Mutating a nanobody against a Gp49-like protein from Selenomonas

The starting design is a nanobody (VHH) modelled with all three CDR loops against its target, a Gp49-like PF05973 family protein from Selenomonas. The structures and binding changes described here all come from computation, with nothing measured at the bench.

Target sequence: MNPVYEILMTEEVDDYIASLDEHAMTNKEAKQQLKRLYYQLELLEQLGTRAPKKICRYLRDDLWELRPGDDRIIFFVWQNGTIVLLHTFSKKSQKTPVQEIRTALRKKQQWEKDFSSR

Starting nanobody: QVQLVESGGGLVQAGDSLRLSCAASGLSFPFMTMGWFRQAPGREREFVASITRNGVTTYGTDSVKGRFAISRDNAKNTMYLQMNSLKPEDTAVYYCAATHFGVPGGNYRYWGQGTQVTVSS

Backbone model:
């Protein structure tokens, strides 16, 4: 089955996934989180921002968040059917802190600068 | 933790075929993008081929695309590179690489130690 959207990520998000993979070897909760994250990423590949609201929610300024368990990953839809995972944080409340949104906006701007040549 | 080990390299004649294998360990293999890179003496490492978790393939040049085929077997945690119609210019150390989903520019997180392929004329 071919995905509708290509998923790319910043080094921060890649590091987050790598940390889960490392801890999943000995930690059941990390293993469950990794499986949950991959399931949600598969839905994102197929549906993009039309994924169920329990896993994908609009924030502001063209930013969205993926909701794997108690963690959050902020992403945006980039050119040519590409989704870029920008920033991750642990949820402390239902409301996404302004600092996390600000950080994601800086990373979006840097991504566009680094890769805008097409 | 992902670890990658290549095998299947060797010395062959021009026109021969070889199949490289990359054995992977770790829980994440079925979810990763896998790739082959090569480096000839005195040259920069070059992208050969990649395959996504869903089987979507990309090749580095038209010459490679017509002769090489990348594949994966998630049940065996193994990726393959079938190399046909080998030429002396294919002589290189071939590296298996892996990363979580695609990264622009081919920055891969995990790398094997490489296997030598030598094609004599």

Numbering runs sequentially along each chain, with no antibody scheme. In CDR1, Leu27 rests on target Ala24 and Lys31, Ser28 hydrogen-bonds to Asp21 and Tyr38, and Phe31 leans on Tyr38. In CDR2, Arg53 forms salt bridges with target Glu42 and Glu45, while Asn54 contacts Pro3 and Glu45. CDR3 puts His100 against target Ile17 and Tyr38, Phe101 between a strand and a helix, and Arg109 beside Asp14 and Asp15. Each mutant is built on the best design so far, which I call the baseline.

The F101L mutant is predicted to bind about as well as the baseline. Phe101 in CDR3 reaches target Ile7, Met9, Tyr38, Leu41 and Glu45, whereas leucine keeps only Ile7 and Met9. Hydrophobic contact with the strand may be enough here, but with no gain, phenylalanine stays.

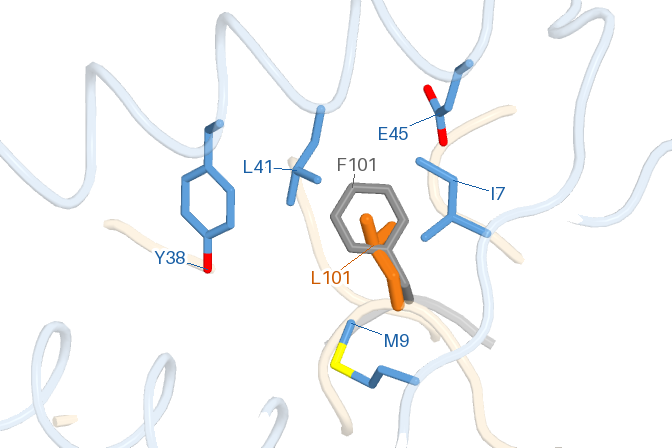
F101L beside target Ile7, Met9, Tyr38, Leu41 and Glu45, with the old side chain gray, the new one orange and target residues blue. Each close-up shows one of several predicted models, with close polar atoms joined by dashes; only those that persist from model to model count as bonds in the text.

With Y110T, predicted binding deteriorates. Tyr110 in CDR3 only grazes target Ala18, yet the threonine mutant has no reliable placement on the target. So light a contact does not explain the loss.

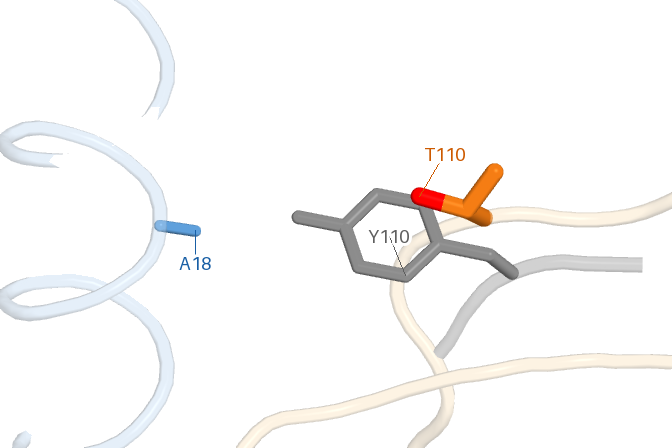
Y110T and target Ala18.

Compared with the baseline, L27P shows no real change in computed affinity. Proline trades this CDR1 position's contacts with target Ala24 and Lys31 for one with Leu34, apparently an even exchange of nonpolar packing. Leucine stays.

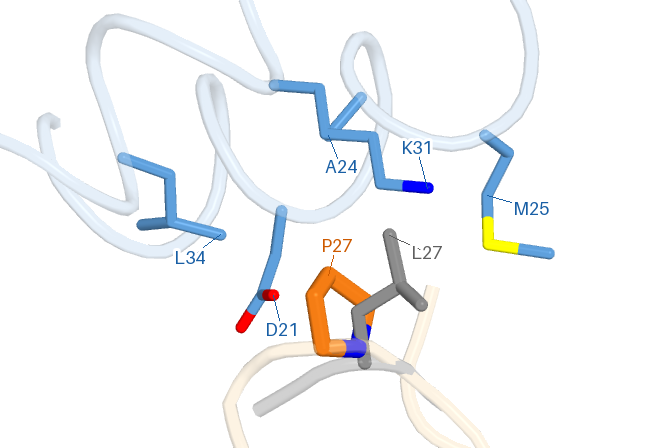
L27P with target Ala24, Lys31 and Leu34.

According to the model, V56P leaves binding essentially unaffected. Val56 in CDR2 brushes target Asn2 and Pro3, and proline brushes only Asn2. Little seems to be at stake at this edge, and valine is retained.

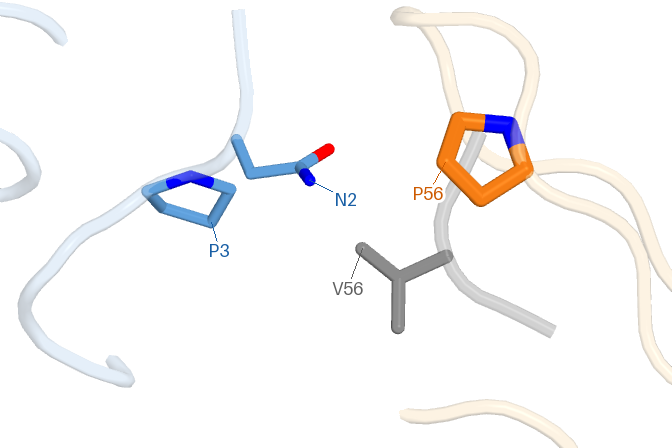
V56P near target Asn2 and Pro3.

Carrying N54H, the nanobody forms a stronger predicted interaction. Like asparagine, histidine at this CDR2 position lies against target Pro3 and hydrogen-bonds to Glu45, but it also bonds to the backbone of Met1. The ring, with a polar nitrogen on either side, plausibly bridges the target's N-terminus and helix better. This mutant becomes the baseline.

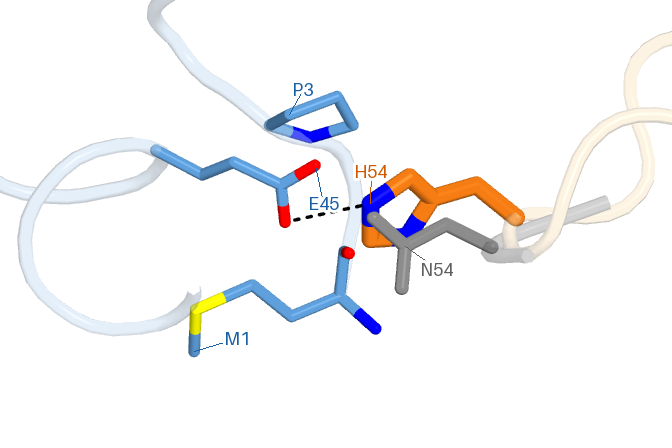
N54H with target Met1, Pro3 and Glu45.

Y110I gives a weaker predicted binder than this new baseline. Tyrosine skims target Ala18 and Asp21, while isoleucine makes no lasting contact. A hydrophobic side chain alone does not appear to replace it.

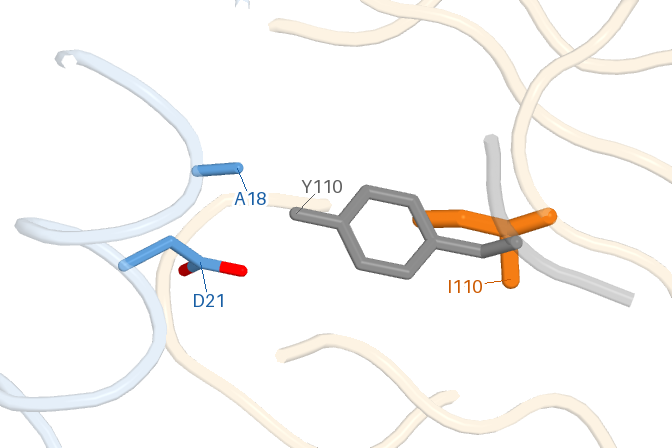
Y110I near target Ala18 and Asp21.

For F31R, predicted binding falls sharply. Phe31 in CDR1 lies against target Tyr38 and Glu42, and with arginine the model cannot settle on a bound arrangement. A positive charge near Glu42 looks attractive on paper, but probably cannot make up for the lost ring against Tyr38.

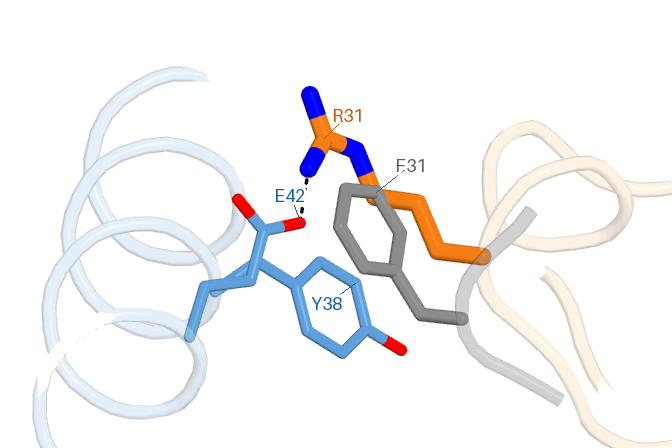
F31R with target Tyr38 and Glu42.

Relative to the baseline, S28Y shows a loss of computed affinity. Ser28 in CDR1 tucks against target Tyr38 and hydrogen-bonds to it and to Asp21. Tyrosine instead lies on Met25 and Lys31, the nanobody shifts, and its Leu27 loses target Lys31. The ring is probably too large for the serine's niche.

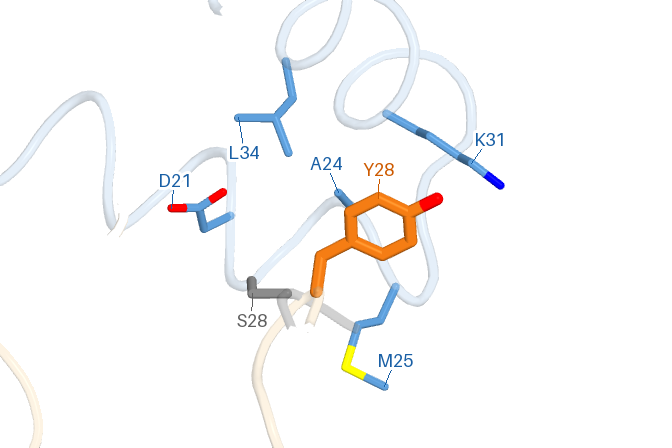
S28Y with target Asp21, Met25 and Lys31, the old binder laid onto the new pose.

The model has G102A leaving binding about where it was. Gly102 in CDR3 runs lightly along the target strand from Ile7 to Met9, and alanine extends that to Glu6. Nanobody Val2 also gains a backbone hydrogen bond to target Asp21. The methyl group seems tolerated but brings no benefit, so glycine stays.

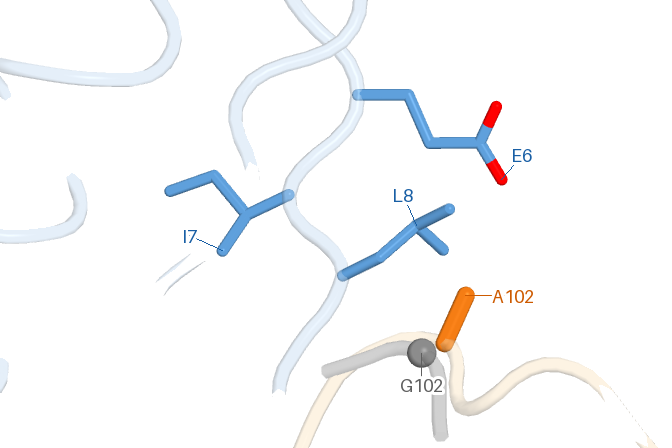
G102A alongside target Glu6, Ile7 and Leu8.

With R109P, the predicted interaction is far weaker. Arg109 in CDR3 pairs with target Asp14 and Asp15 and rests on Ala18, while the proline mutant yields no dependable complex. Proline both removes the charge and restricts the backbone, and either could be responsible.

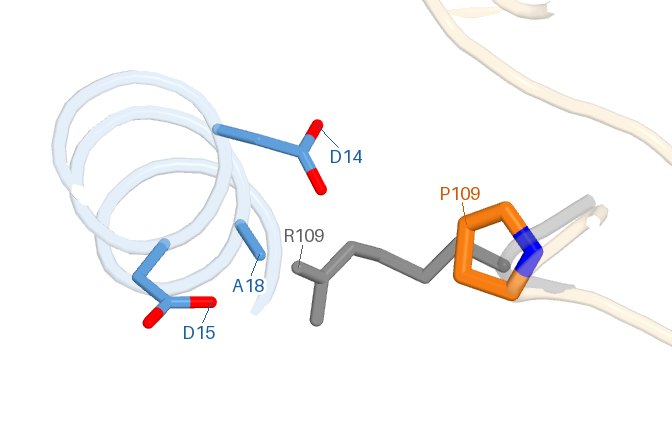
R109P with target Asp14, Asp15 and Ala18, the variant laid onto the earlier design's pose.

The S28L mutant is expected to bind more weakly than the baseline. Leucine fits against target Asp21, Leu34 and Tyr38, but cannot make serine's side-chain hydrogen bonds. Extra packing appears to be a poor trade for them.

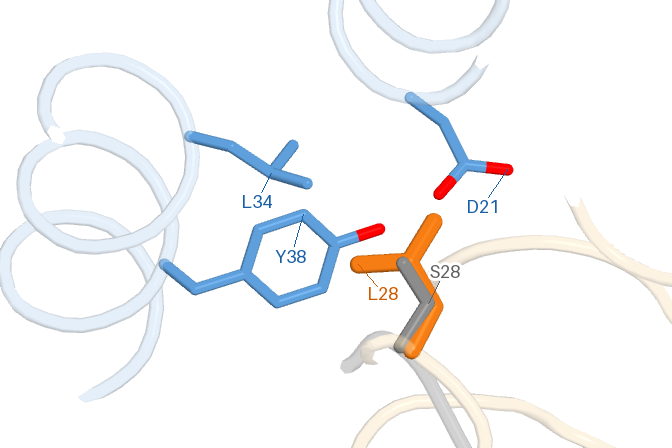
S28L with target Asp21, Leu34 and Tyr38.

With H100K, predicted binding deteriorates severely. In the baseline, His100 of CDR3 sits against target Ile17 and hydrogen-bonds to Asp14, Asp21 and Tyr38. The lysine mutant has no trustworthy fit. Its charge should suit the aspartates, but a lone amino group on a flexible chain may be unable to link such scattered partners.

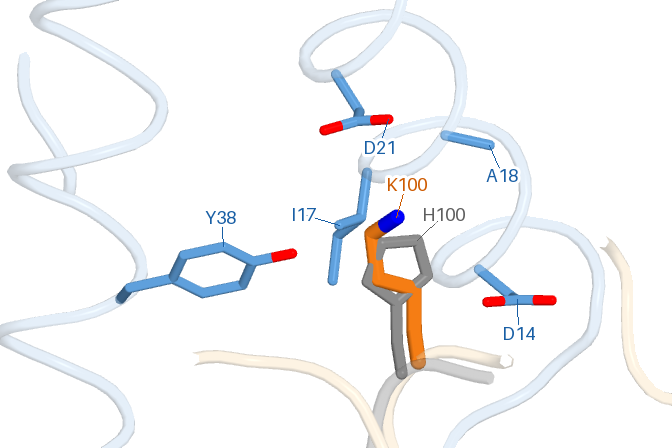
H100K among target Asp14, Ile17, Asp21 and Tyr38.

Against the baseline, S28I shows a large loss of computed affinity. Serine's bonds to target Asp21 and Tyr38 give way to no convincing pose at all. As with tyrosine and leucine, a bulky side chain displaces a small polar one, and branching next to the backbone may make the crowding worse.

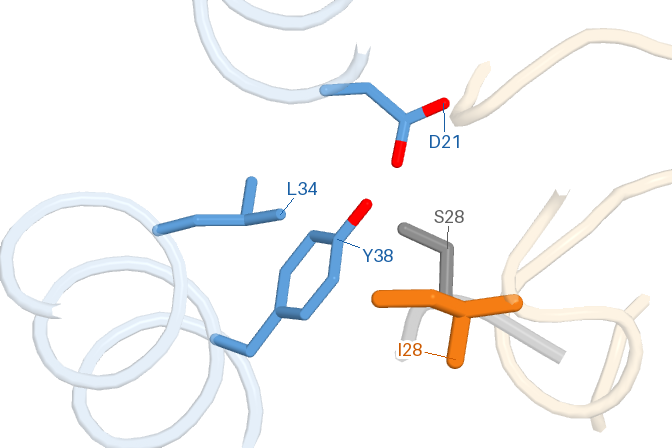
S28I with target Asp21, Leu34 and Tyr38.

According to the model, F31N decreases binding. Asparagine still touches target Tyr38 but gives up Glu42. Nanobody His54 moves from target Pro3 toward Glu42 and Val56 gains Asn2, while Leu27 loses Lys31 and Ser28 loses its bond to Tyr38. Together with F31R, this suggests that the phenyl ring helps seat CDR1.

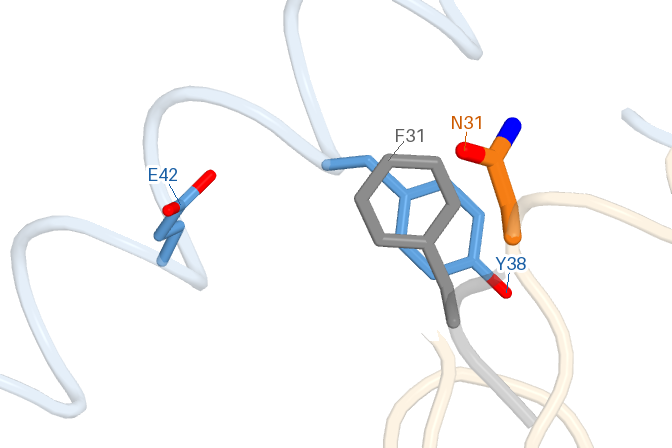
F31N with target Tyr38 and Glu42.

Carrying Y110L, the nanobody makes a weaker predicted interaction. Leucine loses tyrosine's faint contact with target Ala18 and Asp21. Since threonine and isoleucine also fall short, the tyrosine may support the shape of CDR3, though the contacts cannot establish that.

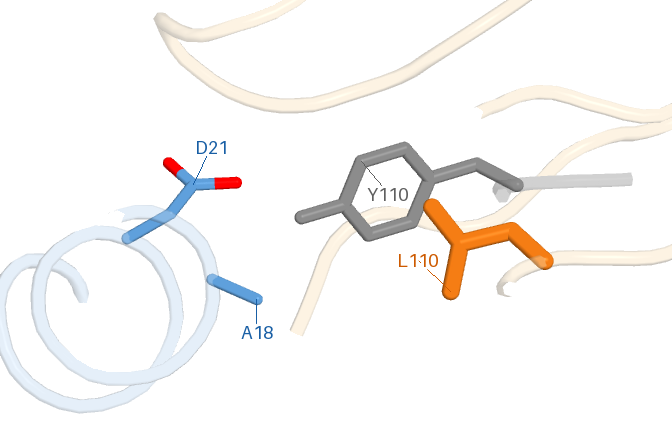
Y110L near target Ala18 and Asp21.

The G26M mutant is predicted to be comparable to the baseline. Gly26 in CDR1 grazes target Met25, and methionine grazes Asp21 instead. Nanobody Val2 and the backbone of Ser28 gain contact with target Asp21, while Ser28 and His100 lose their hydrogen bonds to Tyr38. These changes may cancel out, and glycine is kept.

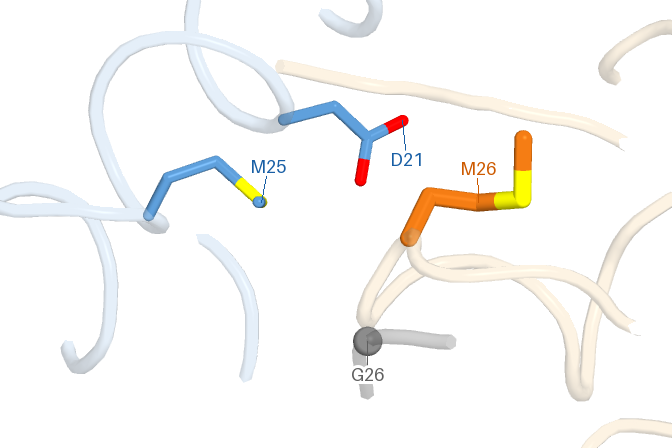
G26M near target Asp21 and Met25.

With V103S, predicted binding improves. Val103 in CDR3 just reaches target Leu8 and Asp14, and serine reaches only Leu8. Over in CDR1, Leu27 gains contact with target Leu34. A small polar residue may suit this loop position better, but the local contacts do not account for the gain. The baseline now carries N54H and V103S.

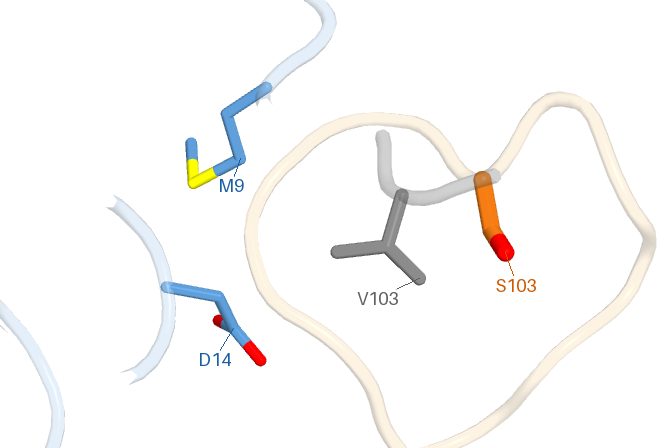
V103S near target Met9 and Asp14.

In comparison to that baseline, H100R shows a large gain in computed affinity. Histidine here rests on target Met9 and Ile17 and hydrogen-bonds to Asp14 and Tyr38. Arginine keeps the packing and the bond to Tyr38, adds Ala18, and forms salt bridges with Asp14 and Asp21. The backbone of nanobody Leu27 also bonds to target Asp21, although Phe101 loses Met9 and Arg109 loses Ala18. Given the lysine result, charge alone is an unlikely explanation. Arginine's broad, flat guanidinium group can donate hydrogen bonds in several directions, which probably lets it span this site. The mutation is kept.

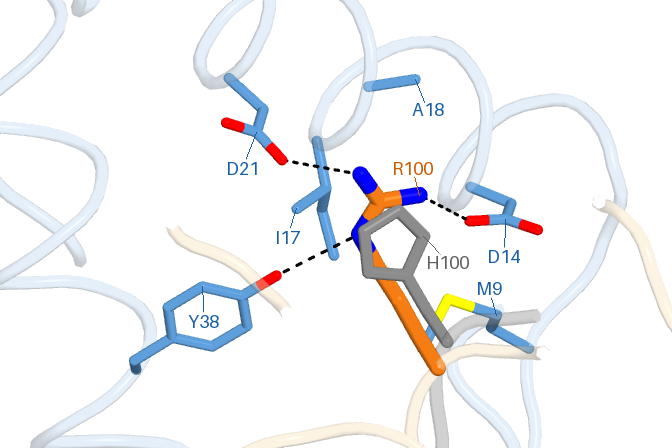
H100R among target Met9, Asp14, Ile17, Ala18, Asp21 and Tyr38.

The best design overall combines N54H, H100R and V103S. It is predicted to bind far better than the starting nanobody, with a confidently modelled interface.

Final nanobody: QVQLVESGGGLVQAGDSLRLSCAASGLSFPFMTMGWFRQAPGREREFVASITRHGVTTYGTDSVKGRFAISRDNAKNTMYLQMNSLKPEDTAVYYCAATRFGSPGGNYRYWGQGTQVTVSS

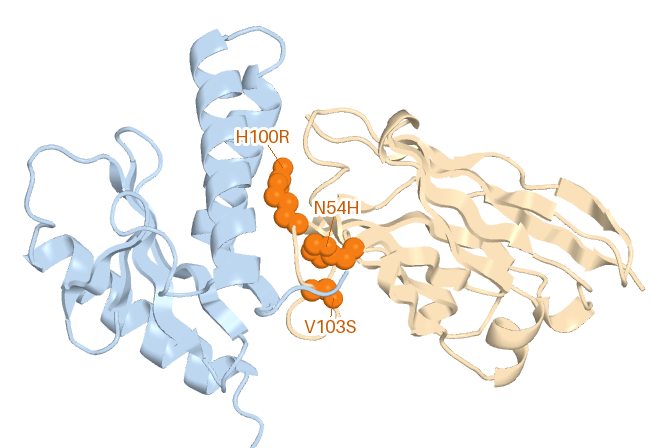
The final complex, with the target pale blue, the binder pale orange and side chains that differ from the start shown as orange spheres.

For this target, the predictions favor arginines facing the acidic helical surface: nanobody Arg100 between Asp14 and Asp21, Arg109 at Asp14 and Asp15, and Arg53, which was never varied, at Glu42 and Glu45. Around target Tyr38, they favor a small hydrogen-bonding serine at nanobody position 28 and a phenyl ring at 31. Position 101 does equally well with either hydrophobic residue tried. In the final model, the backbone of Gly102 pairs with target Ile7, and Pro104 rests on target Leu8, Trp111 and Phe115.

Toward the edges, the predictions favor histidine at nanobody position 54, serine at 103 and tyrosine at 110, the latter two despite slight contact. Positions 26, 27, 56 and 102 tolerate the mutations tried without gaining from them. The changes to avoid are bulk at 28, loss of the ring at 31 or 110, proline at 109, and lysine as a stand-in for arginine at 100.